The starting design was a nanobody of 125 residues directed at a ribosomal protein L7Ae/L30e/S12e/Gadd45 domain-containing protein from Yanshouia hominis.

Target sequence: MKGNLLGLLNICRKAGKLKLGFDPAAASLGRDAQLLLFTADVSPKTKARMLQKAEGLPVKALDLTETSDTVYHTIGKRVAVMAVTDKGLAERAAALHSTDAQAVQTDTTNG

Starting nanobody sequence: QVQLVESGGGSVQAGGSLRLSCAASGQTSSLNSMGWFRQAPGKEREGVAALRTWPESTYYADSVKGRFTVSLDNAKNTVYLQMNSLKPEDTALYYCAATRVLTRLPLNPDKYAYWGQGTQVTVSA

Here is the predicted structure of the unmutated complex.
Amino acid sequence: MKGNLLGLLNICRKAGKLKLGFDPAAASLGRDAQLLLFTADVSPKTKARMLQKAEGLPVKALDLTETSDTVYHTIGKRVAVMAVTDKGLAERAAALHSTDAQAVQTDTTNG
Amino acid sequence: QVQLVESGGGSVQAGGSLRLSCAASGQTSSLNSMGWFRQAPGKEREGVAALRTWPESTYYADSVKGRFTVSLDNAKNTVYLQMNSLKPEDTALYYCAATRVLTRLPLNPDKYAYWGQGTQVTVSA
């Protein structure tokens, strides 16, 4: 019940493994960034800019269902872009995200 | 900067099998979602099968579950669709697609940035 993705991101923040915002996330690319996260309300231009900066790097990326407002409520800073800088925590975040994607997907595209 | 080329389409009798391949080239290291879509004449393009690369997860339309299998060969940057127990209703132009994010909607064609030209699959009764 409390094992949602934002809860895990708050654990990442407390461990010093979460970059909050475009500039801190961009600065972690090519160094320790493992996973980029985009809120549901990130502008397409901002998302494209970050993905361009990540081109050719082994960093992964995902889209959150949560908005920057929900991130503010849970994590305490209103941002549309974040980066996780720990491999194990990034893997756990992607796994939680994968579980959420399955239920929505089968109801909306082809039954 | 990513190009997708499908192959393996053709004609087969109902009950038969085909294996589609989608070779990716270019900046492929950042592709995190890949999938197969199909469009029959007069119908909308629909998601068939997809995968996400990290962690590897697979997604299937209900109409193909148990008959189709999507897989990825990372060393060759190639996505496969094994199609078994084919039915006339599976007749369509099949497209490979890919995108740079782990999409939360793997079977939604609107989430995909890169597309192949398609390969025809025809299943006769």

All structures and outcomes here were computational predictions, and none came from an experiment. Numbering ran sequentially along each chain, without an antibody scheme.

The binder's CDR2, including Arg52, Trp54 and Pro55, lay against the target helix spanning Ala90 to Ser98. In CDR3, Val101 rested on target Leu51, Ala61 and Asp63, while Leu102 paired its backbone with the target strand at Ala61. From CDR1, Gln27 reached target Glu55.

## Candidate 1: position 103

Swapping threonine 103 to tyrosine in CDR3 produced looser predicted binding than the starting design. The threonine had only grazed target His97 and Ala101, and the tyrosine variant could not be placed reliably, possibly because the ring lacked room.

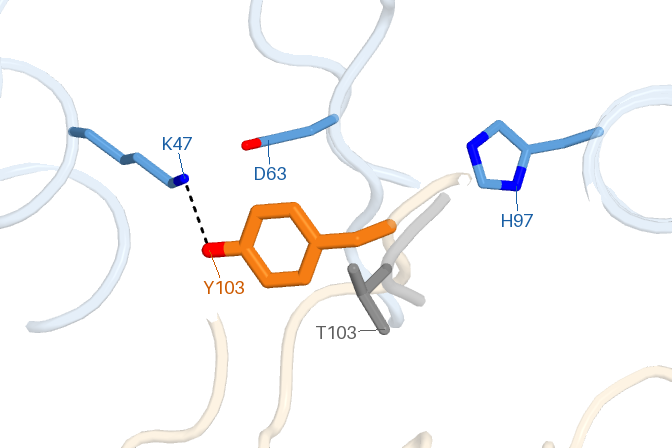
Threonine 103 to tyrosine near target Lys47, Asp63 and His97, with the old side chain gray, the new one orange and target residues blue. The close-ups each come from a single predicted structure, whose polar contacts are dashed; some don't hold up in repeat predictions, and the text doesn't count them.

## Candidate 2: position 29

Adding the swap of serine 29 to leucine was expected to make binding no different. Neither side chain at this CDR1 position kept a steady hold on the target, and the starting design remained the current lead.

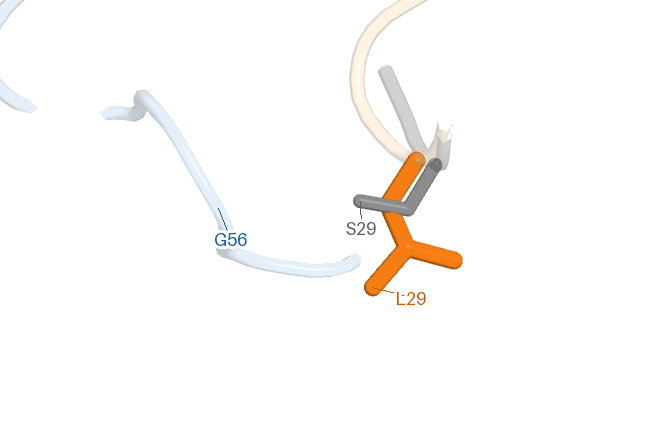
Serine 29 to leucine near target Gly56.

## Candidate 3: position 107

With leucine 107 changed to threonine, the binder was predicted to underperform the current lead. Leucine had rested against target Gln105, which the shorter threonine scarcely reached. Binder Tyr59 also came away from target Ala101 and Gln102, suggesting that the CDR3 leucine helped support this edge.

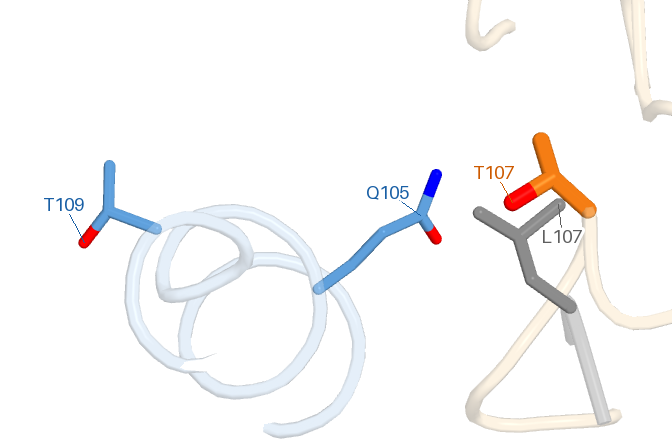
Leucine 107 to threonine near target Gln105 and Thr109.

## Candidate 4: position 27

Given the swap of glutamine 27 to glutamate, the binder was judged likely to bind the target worse. The neutral amide had hydrogen-bonded to target Glu55. Glutamate still lay against that residue but brought two negative charges together, probably replacing attraction with repulsion.

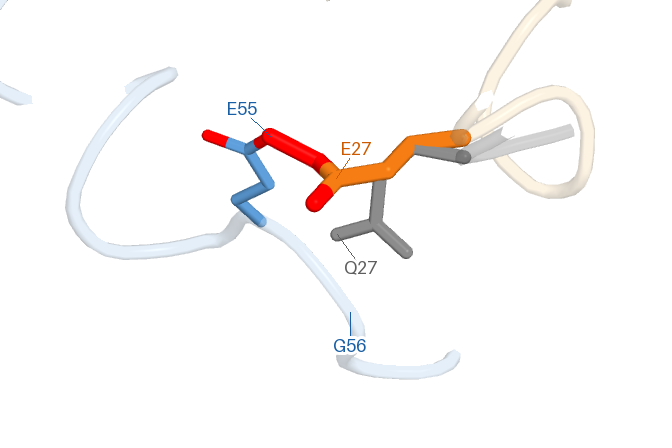
Glutamine 27 to glutamate near target Glu55 and Gly56.

## Candidate 5: position 101

The variant changing valine 101 to leucine was computed to be destabilizing for binding. Leucine kept target Leu51 and Ala61, left Asp63, and reached Phe38, Lys47 and Leu62, while binder Asn32 gained a hydrogen bond to target Lys60. The wider contact did not explain the decline, though the compact valine may have fitted better.

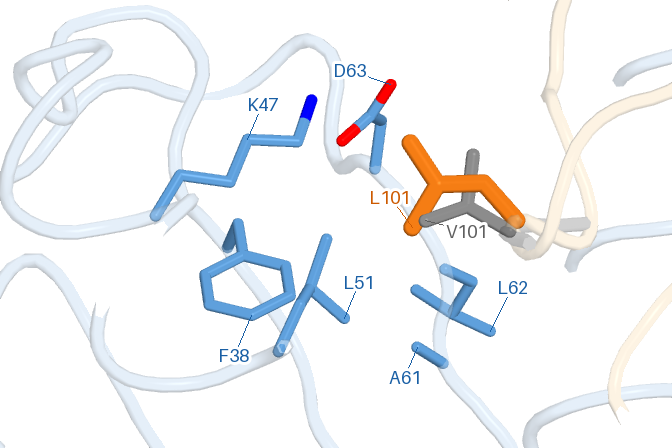
Valine 101 to leucine among target Phe38, Lys47, Leu51, Ala61, Leu62 and Asp63.

## Candidate 6: position 33

Swapping serine 33 to asparagine produced tighter predicted binding, and this candidate became the current lead. Neither residue made steady target contact, so the effect was presumably indirect. Binder Asn32 gained a hydrogen bond to target Lys60, Arg52 gained one to the backbone of target Ala94, and Val101 reached target Lys47. Binder Pro106 and Leu107 released target Gln105, and Tyr59 left target Gln102.

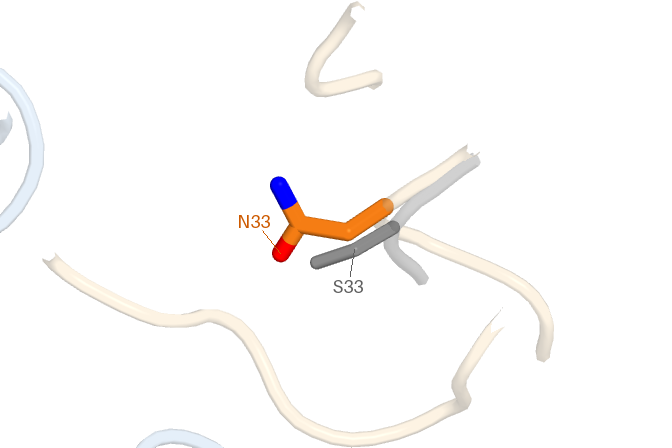
Serine 33 to asparagine, with no target residue close enough to draw.

## Candidate 7: position 55

Adding the swap of proline 55 to glycine was expected to make binding much weaker. The proline ring had sat on target Ala94, Ala95 and Ser98, whereas glycine yielded no dependable binding position. Removing the ring probably cost both packing and CDR2 rigidity.

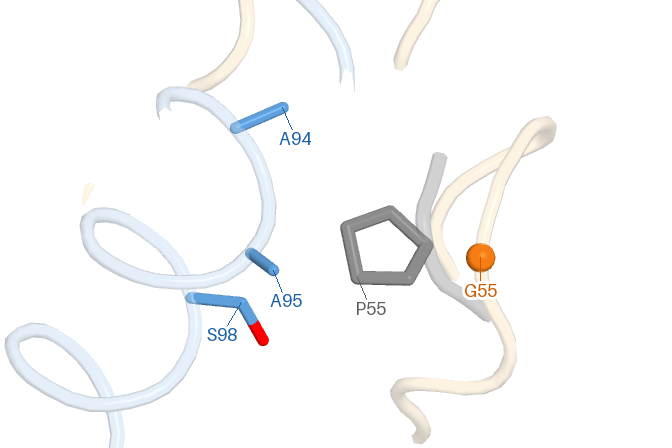
Proline 55 to glycine near target Ala94, Ala95 and Ser98.

## Candidate 8: position 106

With proline 106 changed to leucine, the binder was predicted to match the current lead, and the swap was not kept. Proline had leaned on target Gln102, whereas leucine only brushed Ala101 and Gln105, suggesting that this CDR3 contact contributed little.

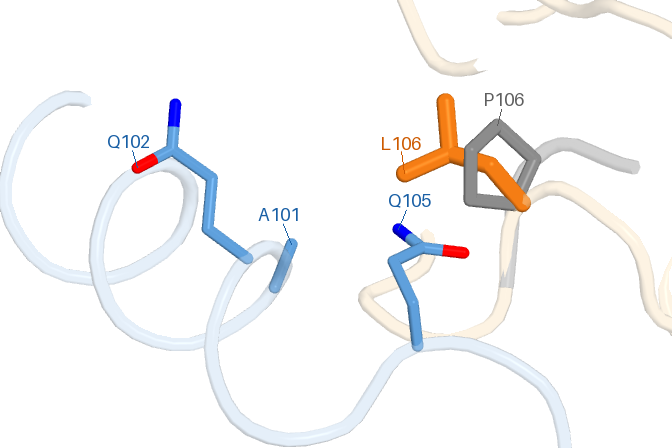
Proline 106 to leucine near target Ala101, Gln102 and Gln105.

## Candidate 9: position 54

Given the swap of tryptophan 54 to isoleucine, the binder was judged likely to bind far worse. The broad indole had bridged target Lys60 on the strand and Ala90, Glu91 and Ala94 on the helix. Isoleucine, apparently too small to span both, kept only Lys60, and neighboring binder Pro55 lost target Ala94.

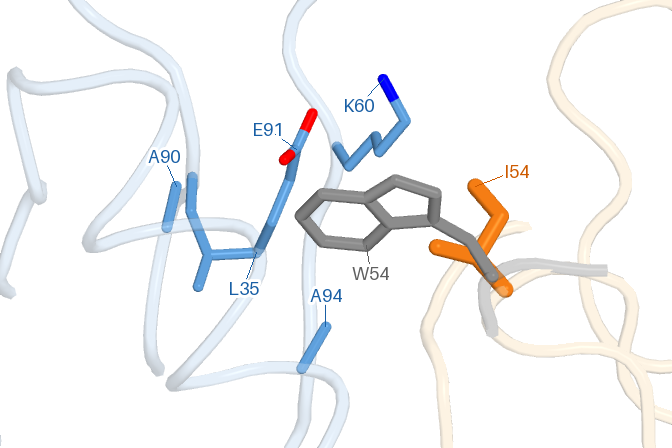
Tryptophan 54 to isoleucine near target Leu35, Lys60, Ala90, Glu91 and Ala94.

## Candidate 10: position 32

The variant changing asparagine 32 to glycine was computed to be stabilizing for binding and became the current lead, retaining Asn33. The hydrogen bond to target Lys60 disappeared, glycine made no lasting contact, and the binder shifted on the target. A smaller, more flexible residue in CDR1 may have allowed better seating.

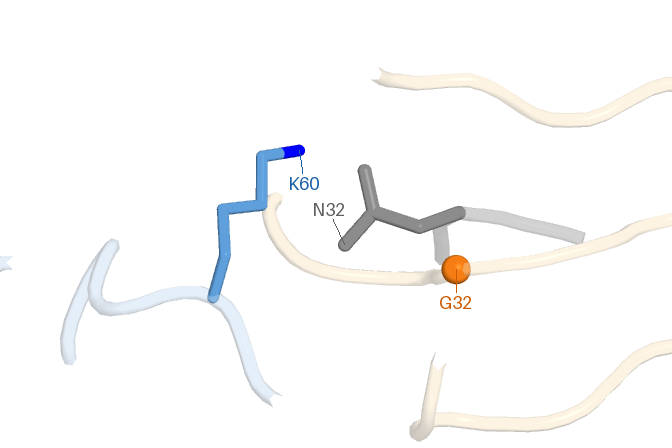
Asparagine 32 to glycine near target Lys60.

## Candidate 11: position 103

Swapping threonine 103 to serine produced predicted binding about equivalent to that of the current lead, so threonine stayed. Both residues merely skimmed target His97 and Ala101. Alongside the tyrosine result, this suggested a site that tolerated small side chains.

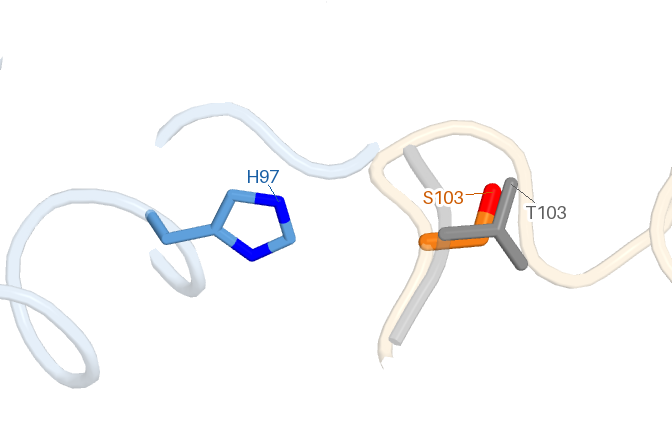
Threonine 103 to serine near target His97.

## Candidate 12: position 52

Adding the swap of arginine 52 to aspartate was expected to make binding weaker. Arginine had hydrogen-bonded to target His97 and the Ala94 backbone while lying along His97 and Ser98. Aspartate managed only a hydrogen bond to Ser98, probably lacking the reach for more. New bonds from binder Ser57 and Thr58 to target Gln102 did not compensate.

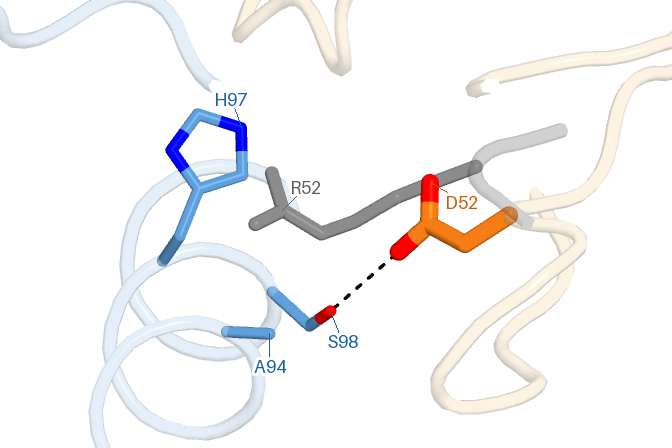
Arginine 52 to aspartate near target Ala94, His97 and Ser98.

## Candidate 13: position 55

With proline 55 changed to leucine, the binder was predicted to fall far short of the current lead. Leucine kept target Ala94 but lost Ala95 and Ser98, and binder Trp54 slipped off target Ala90. A hydrophobic side chain alone seemed unable to replace the ring.

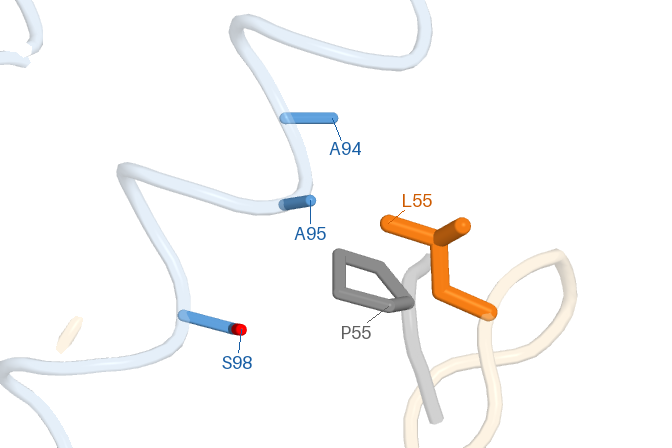
Proline 55 to leucine near target Ala94, Ala95 and Ser98.

## Candidate 14: position 52

Given the swap of arginine 52 to threonine, the binder was judged likely to bind far worse. Threonine lost the hydrogen bonds to target Ala94 and His97 and hardly met Ser98. It probably shared aspartate's lack of reach, without that residue's bond to Ser98.

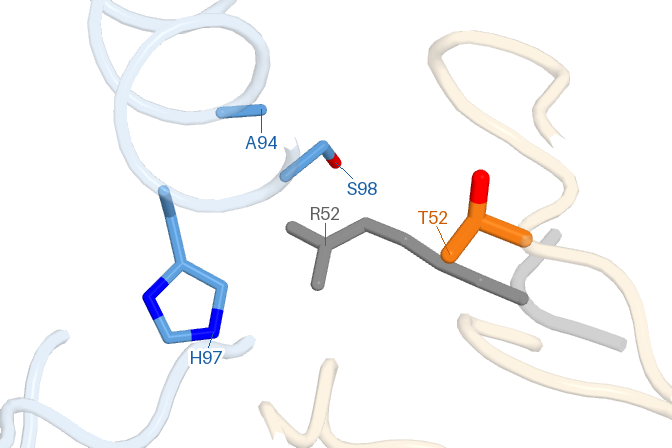
Arginine 52 to threonine near target Ala94, His97 and Ser98.

## Candidate 15: position 55

The variant changing proline 55 to methionine was computed to be strongly destabilizing for binding. Methionine lay on target Glu91 instead of Ala94, Ala95 and Ser98, the binder moved, and its Arg52 lost target His97. Like glycine and leucine, methionine lacked the backbone constraint that presumably shaped CDR2.

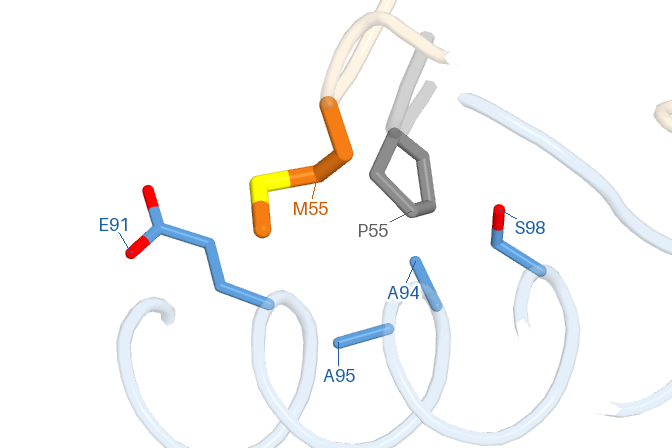
Proline 55 to methionine near target Glu91, Ala94, Ala95 and Ser98.

## Candidate 16: position 104

Swapping arginine 104 to leucine produced tighter predicted binding, and the swap was kept. Arginine's salt bridges to target Glu66 and Asp100 and its hydrogen bond to Thr65 were lost. Leucine preserved the packing on Thr65, His97, Asp100 and Ala101 and the backbone bond to Gln102. It may have covered this patch without the cost of dehydrating a flexible, charged side chain.

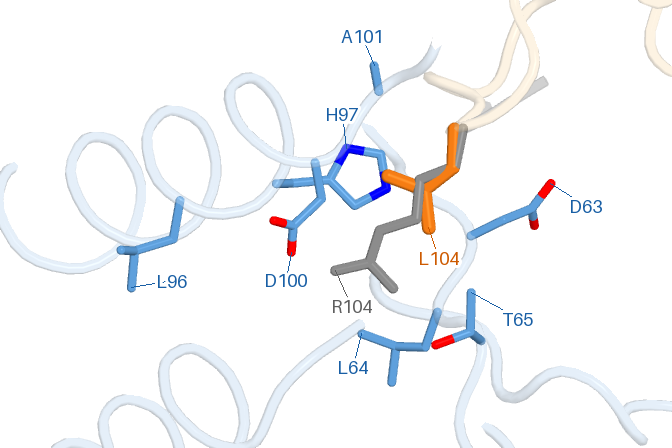
Arginine 104 to leucine among target Asp63, Leu64, Thr65, Leu96, His97, Asp100 and Ala101.

## What the predictions favored

The best design combined serine 33 to asparagine, asparagine 32 to glycine and arginine 104 to leucine. It had a confidently modelled interface and was predicted to bind far better than the start.

Final nanobody sequence: QVQLVESGGGSVQAGGSLRLSCAASGQTSSLGNMGWFRQAPGKEREGVAALRTWPESTYYADSVKGRFTVSLDNAKNTVYLQMNSLKPEDTALYYCAATRVLTLLPLNPDKYAYWGQGTQVTVSA

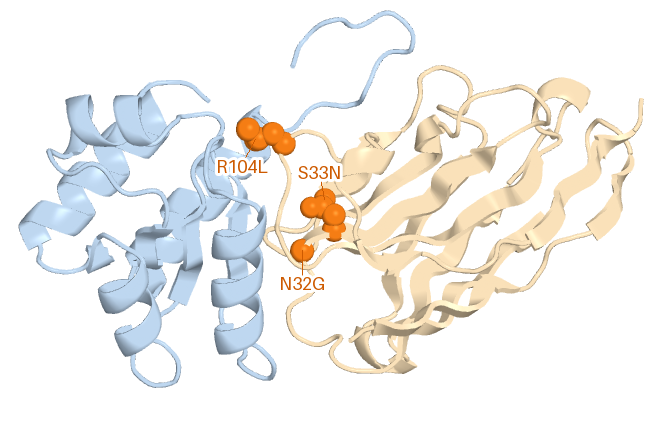
The final complex, with the target pale blue, the binder pale orange and the side chains that differ from the start as orange spheres.

Against the target helix, the predictions favored a long hydrogen-bond donor at binder position 52, a broad aromatic at 54 and a rigid proline at 55. In CDR3 they favored a compact valine at 101, a small residue at 103 and leucine at 104 and 107, with the untested Leu102 pairing its backbone to the target strand. In CDR1, Gly32 and Asn33 appeared to help indirectly.

The predictions argued against shortening binder Arg52 or Trp54, replacing Pro55, enlarging Val101 or Thr103, and placing a negative charge beside target Glu55.